# Shaping a minibinder against a response regulator domain

The target is a response regulatory domain-containing protein from Alphaproteobacteria, and the sequence shown may be just one domain of it.

Target sequence: MQIGVERSKAVDQRRVFVVDDDEITRAALQFMLHDKIETHELATPEEAFAGGVDGLKPHVALLGASFLKLKGPTLIGEFAAHFPDVRILIVCDKHDWPTAVEGIKAGAQGALLKPLTLEAVRKKVDTILRRCGAPPIVQRSVRK

Starting binder, 89 residues: GEEEEEEEERKMLIKALIAAFKEIQQIYKEKIKILKNPKSKKLLRKAFRALERRFVDVVFGGGDPPSLEELEAIADAIILFLAVLASIQ

A model of the two together, with the target as the first chain:
Amino acid sequence: MQIGVERSKAVDQRRVFVVDDDEITRAALQFMLHDKIETHELATPEEAFAGGVDGLKPHVALLGASFLKLKGPTLIGEFAAHFPDVRILIVCDKHDWPTAVEGIKAGAQGALLKPLTLEAVRKKVDTILRRCGAPPIVQRSVRK
Amino acid sequence: GEEEEEEEERKMLIKALIAAFKEIQQIYKEKIKILKNPKSKKLLRKAFRALERRFVDVVFGGGDPPSLEELEAIADAIILFLAVLASIQ
Repeated sequence: MQIGVERSKAVDQRRVFVVDDDEITRAALQFMLHDKIETHELATPEEAFAGGVDGLKPHVALLGASFLKLKGPTLIGEFAAHFPDVRILIVCDKHDWPTAVEGIKAGAQGALLKPLTLEAVRKKVDTILRRCGAPPIVQRSVRK
Repeated sequence: GEEEEEEEERKMLIKALIAAFKEIQQIYKEKIKILKNPKSKKLLRKAFRALERRFVDVVFGGGDPPSLEELEAIADAIILFLAVLASIQ
């Protein structure tokens, strides 16, 4: 199954960067995605910013919530500055919900909630790439 | 007291995790044989080896008993790997 939109030529060069400090999570996400979309792993955001994979740029970044806990939501802006067109999904467990919410408020497009499954991961990435109607989950600001 | 209850919970969790890991190992051995894609095989093997190293290190490593937090983290990793295995037909 192709993730995202069926396209007429090899312009389907869309890429996913898996940026997570957990080796098991990186390998699992790559396993789930690699045969559907070009997928690259990076152990840290800094590795990605330093030219990452041969200067390639991601269309989707799967970003481990641990980095947001450590660095704060400004990390989302750093990703946007380095990769202007990137869509960011925060990979989190239930304990990381507040962190994921802060990341979404800062500009991330959504979250992947553990436990991860192949179908859920592929569906979420496909949705973010296709932009087919209502956005998946975007918390409206309610600061009133 | 509370320390005895936590120690009993830790012992029970360790026993359950050992049993779960043994089951995962058997399923892994079966699933790795039926995968055709070489990159999928490489990634599955990489994930299993990482899980195995972490499991051994947490459950059997060092002299210190693992914390409940460490045991929960390894349980979550096991669940993730099971989801990967379940996706293989």

The site centres on a target helix bearing Glu23, Ile24, Thr25, Ala27, Ala28, Gln30, Phe31 and Met32, flanked by Asp22 and His34. Nearby lie Glu41 on a strand and the stretch from Pro115 to Leu118. The binder faces this surface mainly with its second and third helices.

Every structure and outcome here comes from computer prediction, with no laboratory measurement. Each candidate is made from, and compared with, the best design so far, called the parent.

## 1. N37K/V84T

Problem: The binder's loop residue Asn37 grazes target His34, while Val84, in the third helix, rests against target Ala28 and Phe31. What does N37K/V84T do?

Solution: The modelled interface deteriorates sharply. Lys37 forms a salt bridge with target Asp35, and Thr84 keeps Phe31 but loses Ala28. A hydroxyl may be unwelcome in this nonpolar patch, although the two mutations cannot be judged separately.

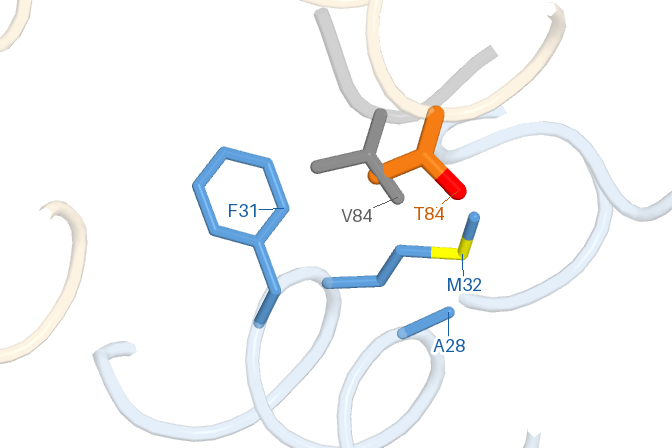
V84T beside target Ala28, Phe31 and Met32, with the old side chain gray, the new one orange and target residues blue. Here and below, any dashes link polar atoms that lie close in one sampled model; the discussion ignores those that don't recur across predictions.

## 2. A50R

Problem: Ala50, in the binder's second helix, lies against target Glu23. How does A50R fare next to this acidic residue?

Solution: The candidate is expected to be a much weaker binder. It cannot be placed on the target with confidence, so there are no reliable contacts to explain why. An opposite charge nearby evidently does not guarantee a gain.

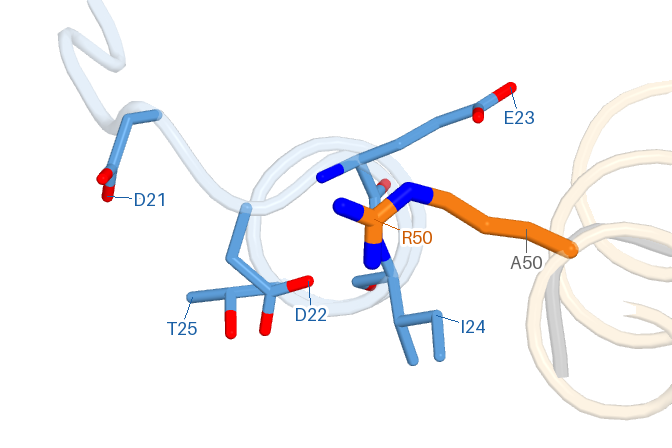
A50R laid onto the parent's pose, near target Asp22, Glu23 and Ile24.

## 3. R53K

Problem: Arg53, also in the binder's second helix, makes a salt bridge with target Glu23. What follows from R53K, which keeps the charge?

Solution: The predicted effect is neutral, and the parent stays. Lys53 has no lasting contact with the target, which suggests that the bridge contributes little.

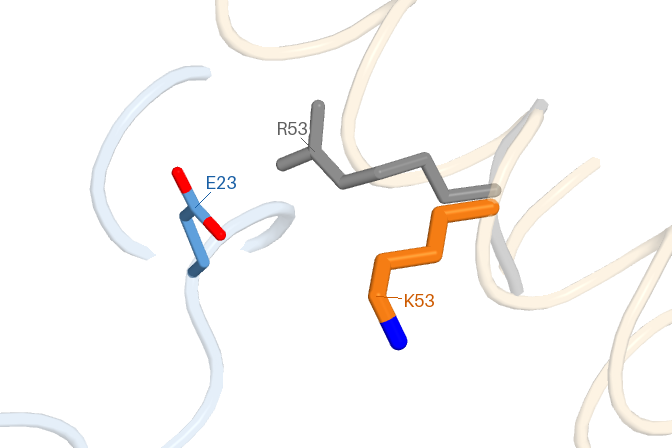
R53K with target Glu23.

## 4. S87G

Problem: Near the end of the binder's third helix, Ser87 touches target Leu118. What happens when S87G removes the side chain?

Solution: A weaker binder is expected. Gly87 makes no consistent contact with the target. Losing the Leu118 contact probably matters, and glycine's flexibility may also loosen the end of the helix.

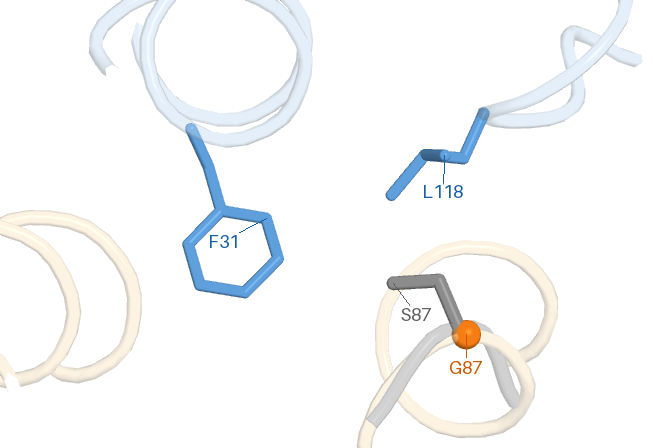
S87G near target Phe31 and Leu118.

## 5. L80I

Problem: Leu80, in the binder's third helix, nestles among target Ile24, Thr25, Ala28 and Leu116. How does its isomer compare in L80I?

Solution: The modelled interface deteriorates. Ile80 leaves those partners for target Lys114, while binder Ile79 picks up Pro115. Isoleucine branches closer to the backbone than leucine, so it probably cannot fill the pocket in the same way, despite being similarly hydrophobic.

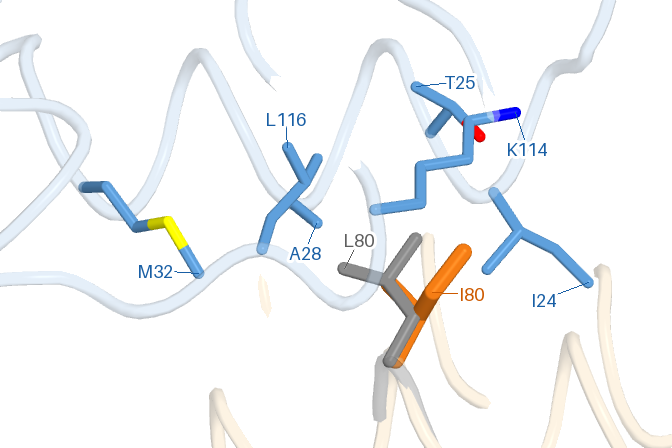
L80I among target Ile24, Thr25, Ala28, Lys114 and Leu116.

## 6. A83N

Problem: Ala83, in the binder's third helix, makes only glancing contact with target Leu116. What is the effect of the larger, polar side chain in A83N?

Solution: The predicted effect is positive, and this candidate becomes the parent. Asn83 hydrogen-bonds to the backbone of Leu116 and leans against target Thr117. Loops often leave backbone groups free for an amide to pair with, which likely explains the gain. Binder Asp76 also no longer sits close to the like-charged target Asp93, possibly easing some repulsion.

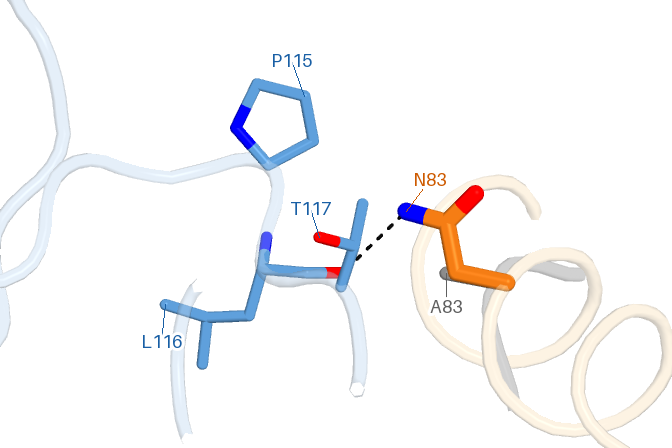
A83N beside target Pro115, Leu116 and Thr117.

## 7. G1S/A50M

Problem: Gly1, at the binder's N-terminus, has no regular target partner, and Ala50 meets target Glu23. What does G1S/A50M bring?

Solution: Predicted binding is about the same, so neither mutation is kept. Ser1 remains uninvolved, while Met50 reaches both Glu23 and Ile24 of the target. Binder Lys46 loses target Ala27, however, and Arg53 loses its bridge to Glu23, so gains and losses may cancel.

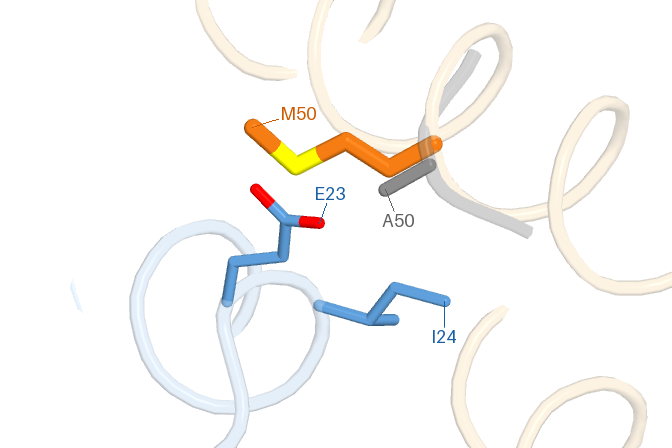
A50M with target Glu23 and Ile24.

## 8. A47I/A50M

Problem: In the binder's second helix, Ala47 just brushes target Ile24 and Ala27, and Ala50 touches Glu23. How does A47I/A50M perform?

Solution: The modelled interface improves, and both mutations join Asn83 in the new parent. Ile47 settles against Ala27, and Met50 again covers Glu23 and Ile24. This comes despite binder Lys46 losing Ala27 and its salt bridge to target Glu41, and Arg53 losing Glu23.

The small Ala27 plausibly leaves room for a larger hydrophobic partner. Since A50M brought no gain in candidate 7, Ile47 looks important, though it may need Met50 beside it.

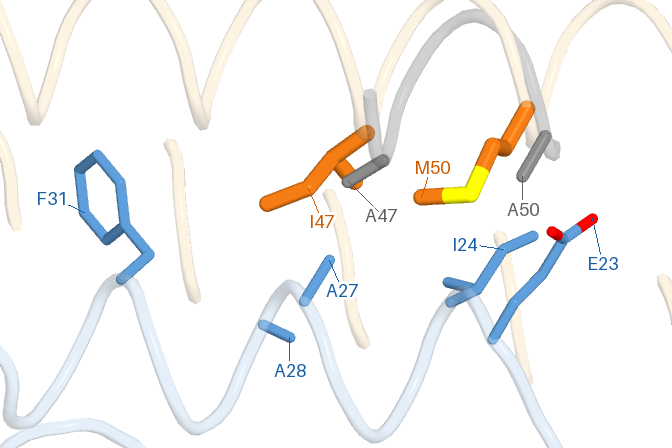
A47I/A50M facing target Glu23, Ile24, Ala27, Ala28 and Phe31.

## 9. N37D

Problem: The binder's loop residue Asn37 lies at the fringe of target His34. What does the negative charge of N37D do?

Solution: The modelled interface is essentially unchanged, and the parent is retained. Asp37 skims His34 just as asparagine does, apparently too lightly for the charge to matter.

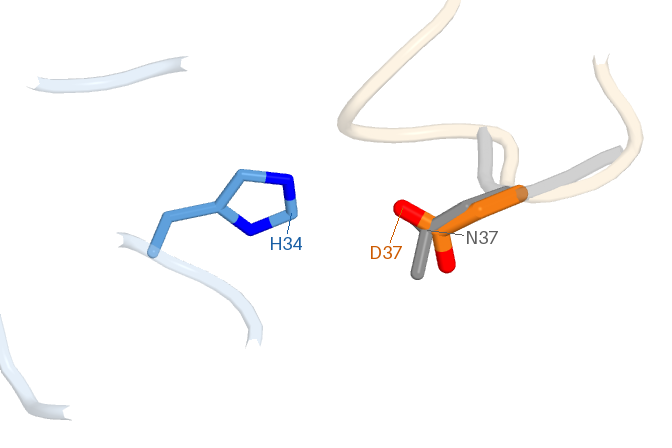
N37D near target His34.

## 10. K39N

Problem: Lys39, early in the binder's second helix, lies against target His34. What comes of shortening it and removing its charge with K39N?

Solution: There is no appreciable predicted effect, and Lys39 stays. Asn39 hardly reaches His34, so this contact at the rim seems dispensable.

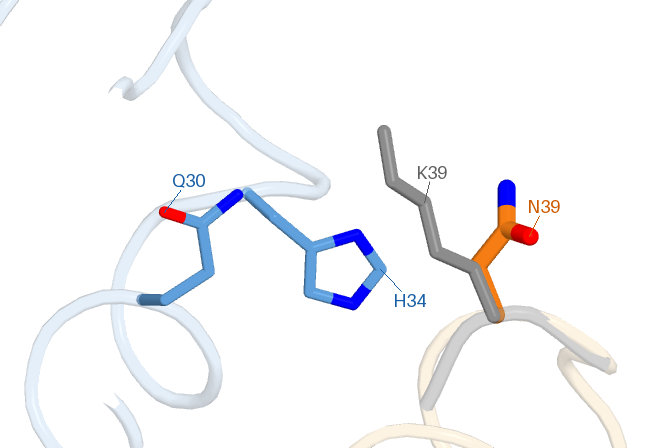
K39N near target Gln30 and His34.

## 11. S40L/I88M

Problem: Ser40, in the binder's second helix, touches target Phe31 and hydrogen-bonds to His34. Ile88, in the binder's tail, also meets Phe31. How does S40L/I88M fare?

Solution: This candidate is expected to be a weaker binder. Both new side chains contact Phe31, and Leu40 touches His34 but cannot supply the hydrogen bond. Binder Leu35 loses Phe31, while Lys39 and Leu43 lose His34. Extra bulk at position 40 may displace its neighbours, but Met88 could share the blame.

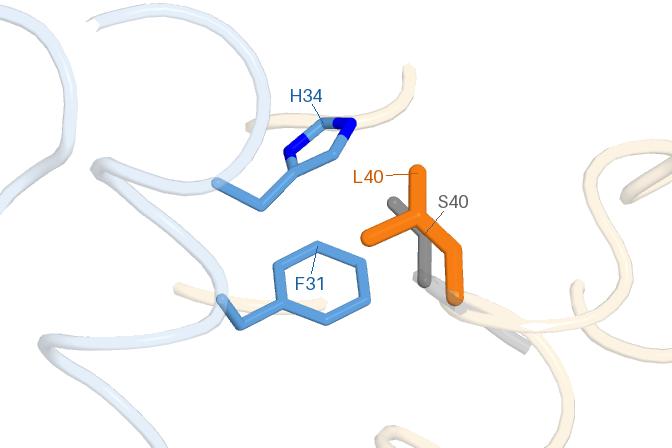
S40L with target Phe31 and His34.

## 12. R54N

Problem: Arg54, in the binder's second helix, forms a salt bridge with target Asp22 and rests against Ile24. What does R54N change?

Solution: Predicted binding holds roughly level, and the parent is unchanged. Asn54 only grazes target Glu23 and Ile24. The lost bridge may be worth little because water competes for charged groups at an interface's edge.

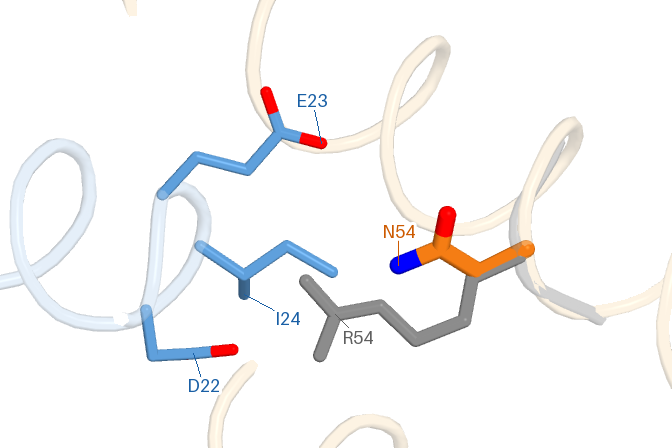
R54N near target Asp22, Glu23 and Ile24.

## 13. R54I/L80W

Problem: Binder Arg54 engages target Asp22 and Ile24, and Leu80 occupies the pocket formed by Ile24, Thr25, Ala28 and Leu116. What is the result of R54I/L80W?

Solution: The predicted effect is strongly negative. Ile54 scarcely meets Ile24. Trp80 contacts Ile24, Ala28 and Pro115 and hydrogen-bonds to the Leu116 backbone, while binder Asn83 loses its own bond there. Binder Leu51 parts from Ile24 and Leu35 from Phe31, although Lys46 gains a salt bridge to Glu23.

Given the tolerance of R54N, an oversized Trp80 is the likelier cause, but it is not tested alone.

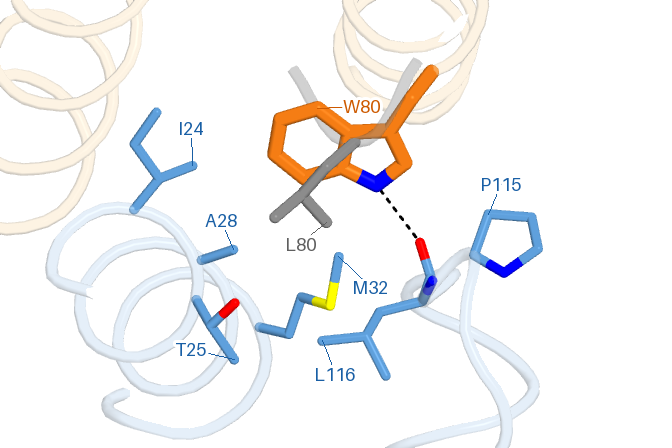
L80W among target Ile24, Thr25, Ala28, Pro115 and Leu116.

## 14. L43S/I47W

Problem: In the binder's second helix, Leu43 spans target Gln30, Phe31 and His34, and Ile47 covers Ala27. What happens when L43S/I47W shrinks one and enlarges the other?

Solution: A far weaker binder is expected. Ser43 retains only faint contact with leucine's partners, while Trp47 spreads over Ala27, Ala28 and Phe31. Binder Lys46 regains target Glu41 and Val84 reaches Met32, but Leu35 and Ser40 lose Phe31, and Lys39 loses His34. A gap at one position and crowding at the other could both contribute.

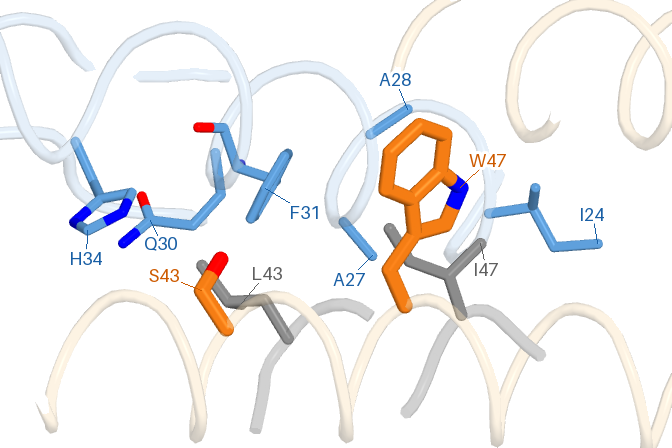
L43S/I47W along target Ala27, Ala28, Gln30, Phe31 and His34.

## 15. L44V/M50K

Problem: Leu44, in the binder's second helix, adjoins target Phe31, and Met50 lies across Glu23 and Ile24. How does L44V/M50K compare?

Solution: The modelled interface neither improves nor deteriorates noticeably, so the parent stands. Val44 still touches Phe31, though binder Leu35 no longer does. Lys50 keeps methionine's contacts and adds a salt bridge to Glu23. Positive charge can thus be accommodated here, at least in this setting, and charge alone seems a poor explanation for the A50R result.

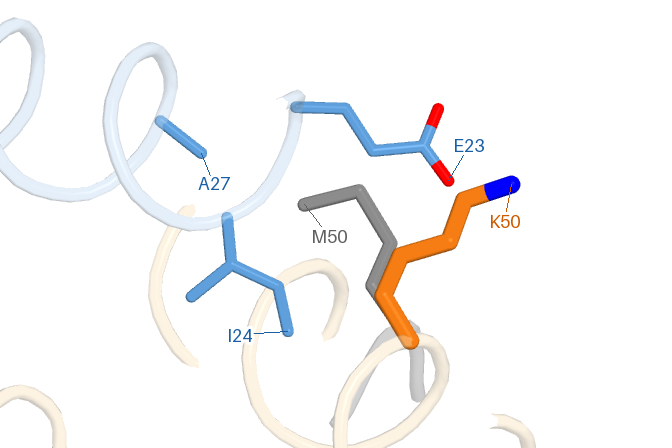
M50K beside target Glu23, Ile24 and Ala27.

## 16. L43W/I88F

Problem: Binder Leu43 contacts target Gln30, Phe31 and His34, and Ile88 also borders Phe31. What do the aromatic rings of L43W/I88F do?

Solution: The modelled interface deteriorates badly. Trp43 keeps Gln30 and reaches target Glu41, abandoning Phe31 and His34. Phe88 stays on Phe31 and binder Ile47 gains it, but Leu35 and Ser40 lose it, and Asn83 loses target Thr117. The cluster around Phe31 probably lacks room for this much bulk, though neither ring can be singled out.

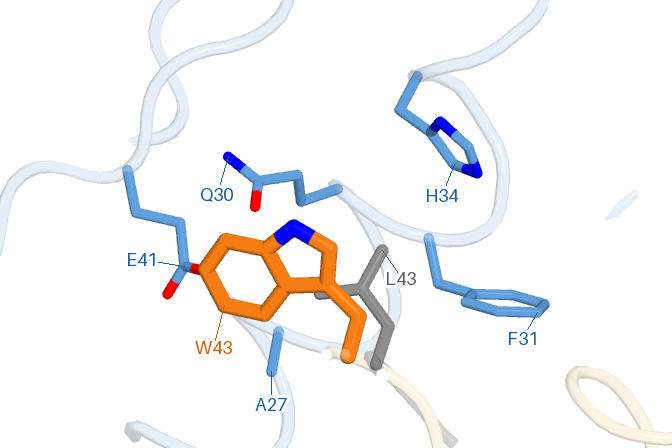
L43W near target Gln30, Phe31, His34 and Glu41.

## 17. L80N

Problem: Binder Leu80 sits among target Ile24, Thr25, Ala28 and Leu116. What does L80N do with a polar side chain of similar size?

Solution: The predicted effect is negative. Asn80 touches target Pro115 and hydrogen-bonds to the Leu116 backbone, but gives up leucine's hydrophobic packing, and binder Val84 loses Ala28. The new bond apparently cannot make up for vacating the pocket. Together with L80I, this suggests that both shape and nonpolar character count here.

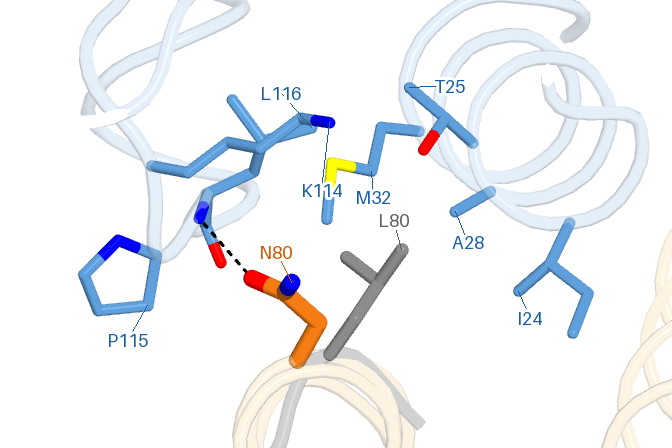
L80N among target Ile24, Ala28, Pro115 and Leu116.

## 18. N83H/S87L

Problem: Binder Asn83 hydrogen-bonds to the backbone of target Leu116 and lies against Leu116 and Thr117, while Ser87 touches Leu118. What is the effect of N83H/S87L?

Solution: The candidate is expected to be a much weaker binder. His83 keeps only Thr117, without the hydrogen bond. Leu87 contacts target Phe31 and Leu118, but binder Leu80 loses Ile24. The missing bond is a plausible cause, and either larger side chain might also push the third helix out of place.

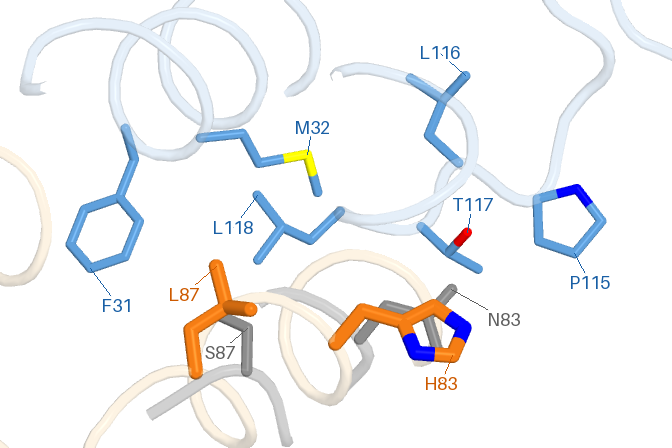
N83H/S87L beside target Phe31, Leu116, Thr117 and Leu118.

## The resulting design

The best design is candidate 8, which carries A47I/A50M/A83N relative to the start. It is expected to be a much stronger binder than the starting design, and its interface is modelled with confidence.

Final binder: GEEEEEEEERKMLIKALIAAFKEIQQIYKEKIKILKNPKSKKLLRKIFRMLERRFVDVVFGGGDPPSLEELEAIADAIILFLNVLASIQ

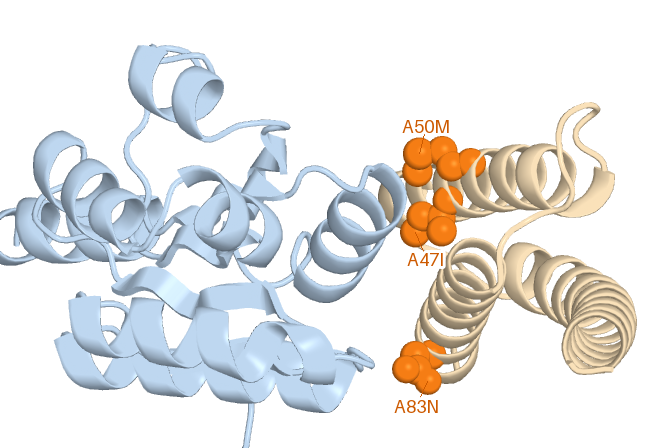
The final complex, with the target pale blue, the binder pale orange and the side chains that differ from the start as orange spheres.

## What this target wants from a binder

The predictions favor medium-sized hydrophobic side chains along the target helix. Leu80 suits the pocket between target Ile24, Thr25, Ala28 and Leu116 better than isoleucine or asparagine. Ile47 covers target Ala27, with Met50 and Leu51 against Ile24. Binder Leu35, Leu43, Leu44, Val84 and Ile88 surround target Phe31, although the evidence for these comes from paired mutations.

Compact polar residues are favored beside this core: Asn83 for the backbone of target Leu116, Ser87 against Leu118 and, less certainly, Ser40 for His34. Binder positions 37, 39, 53 and 54 each tolerate a polar replacement, and the salt bridges at the rim appear to add little.

The predictions argue against arginine at binder position 50 and glycine at 87. They also caution against heavy bulk in the core, since every candidate with tryptophan at 43, 47 or 80 fares far worse, albeit alongside another mutation. A new hydrogen bond appears to help when it adds to the existing hydrophobic fit, but not when it replaces it.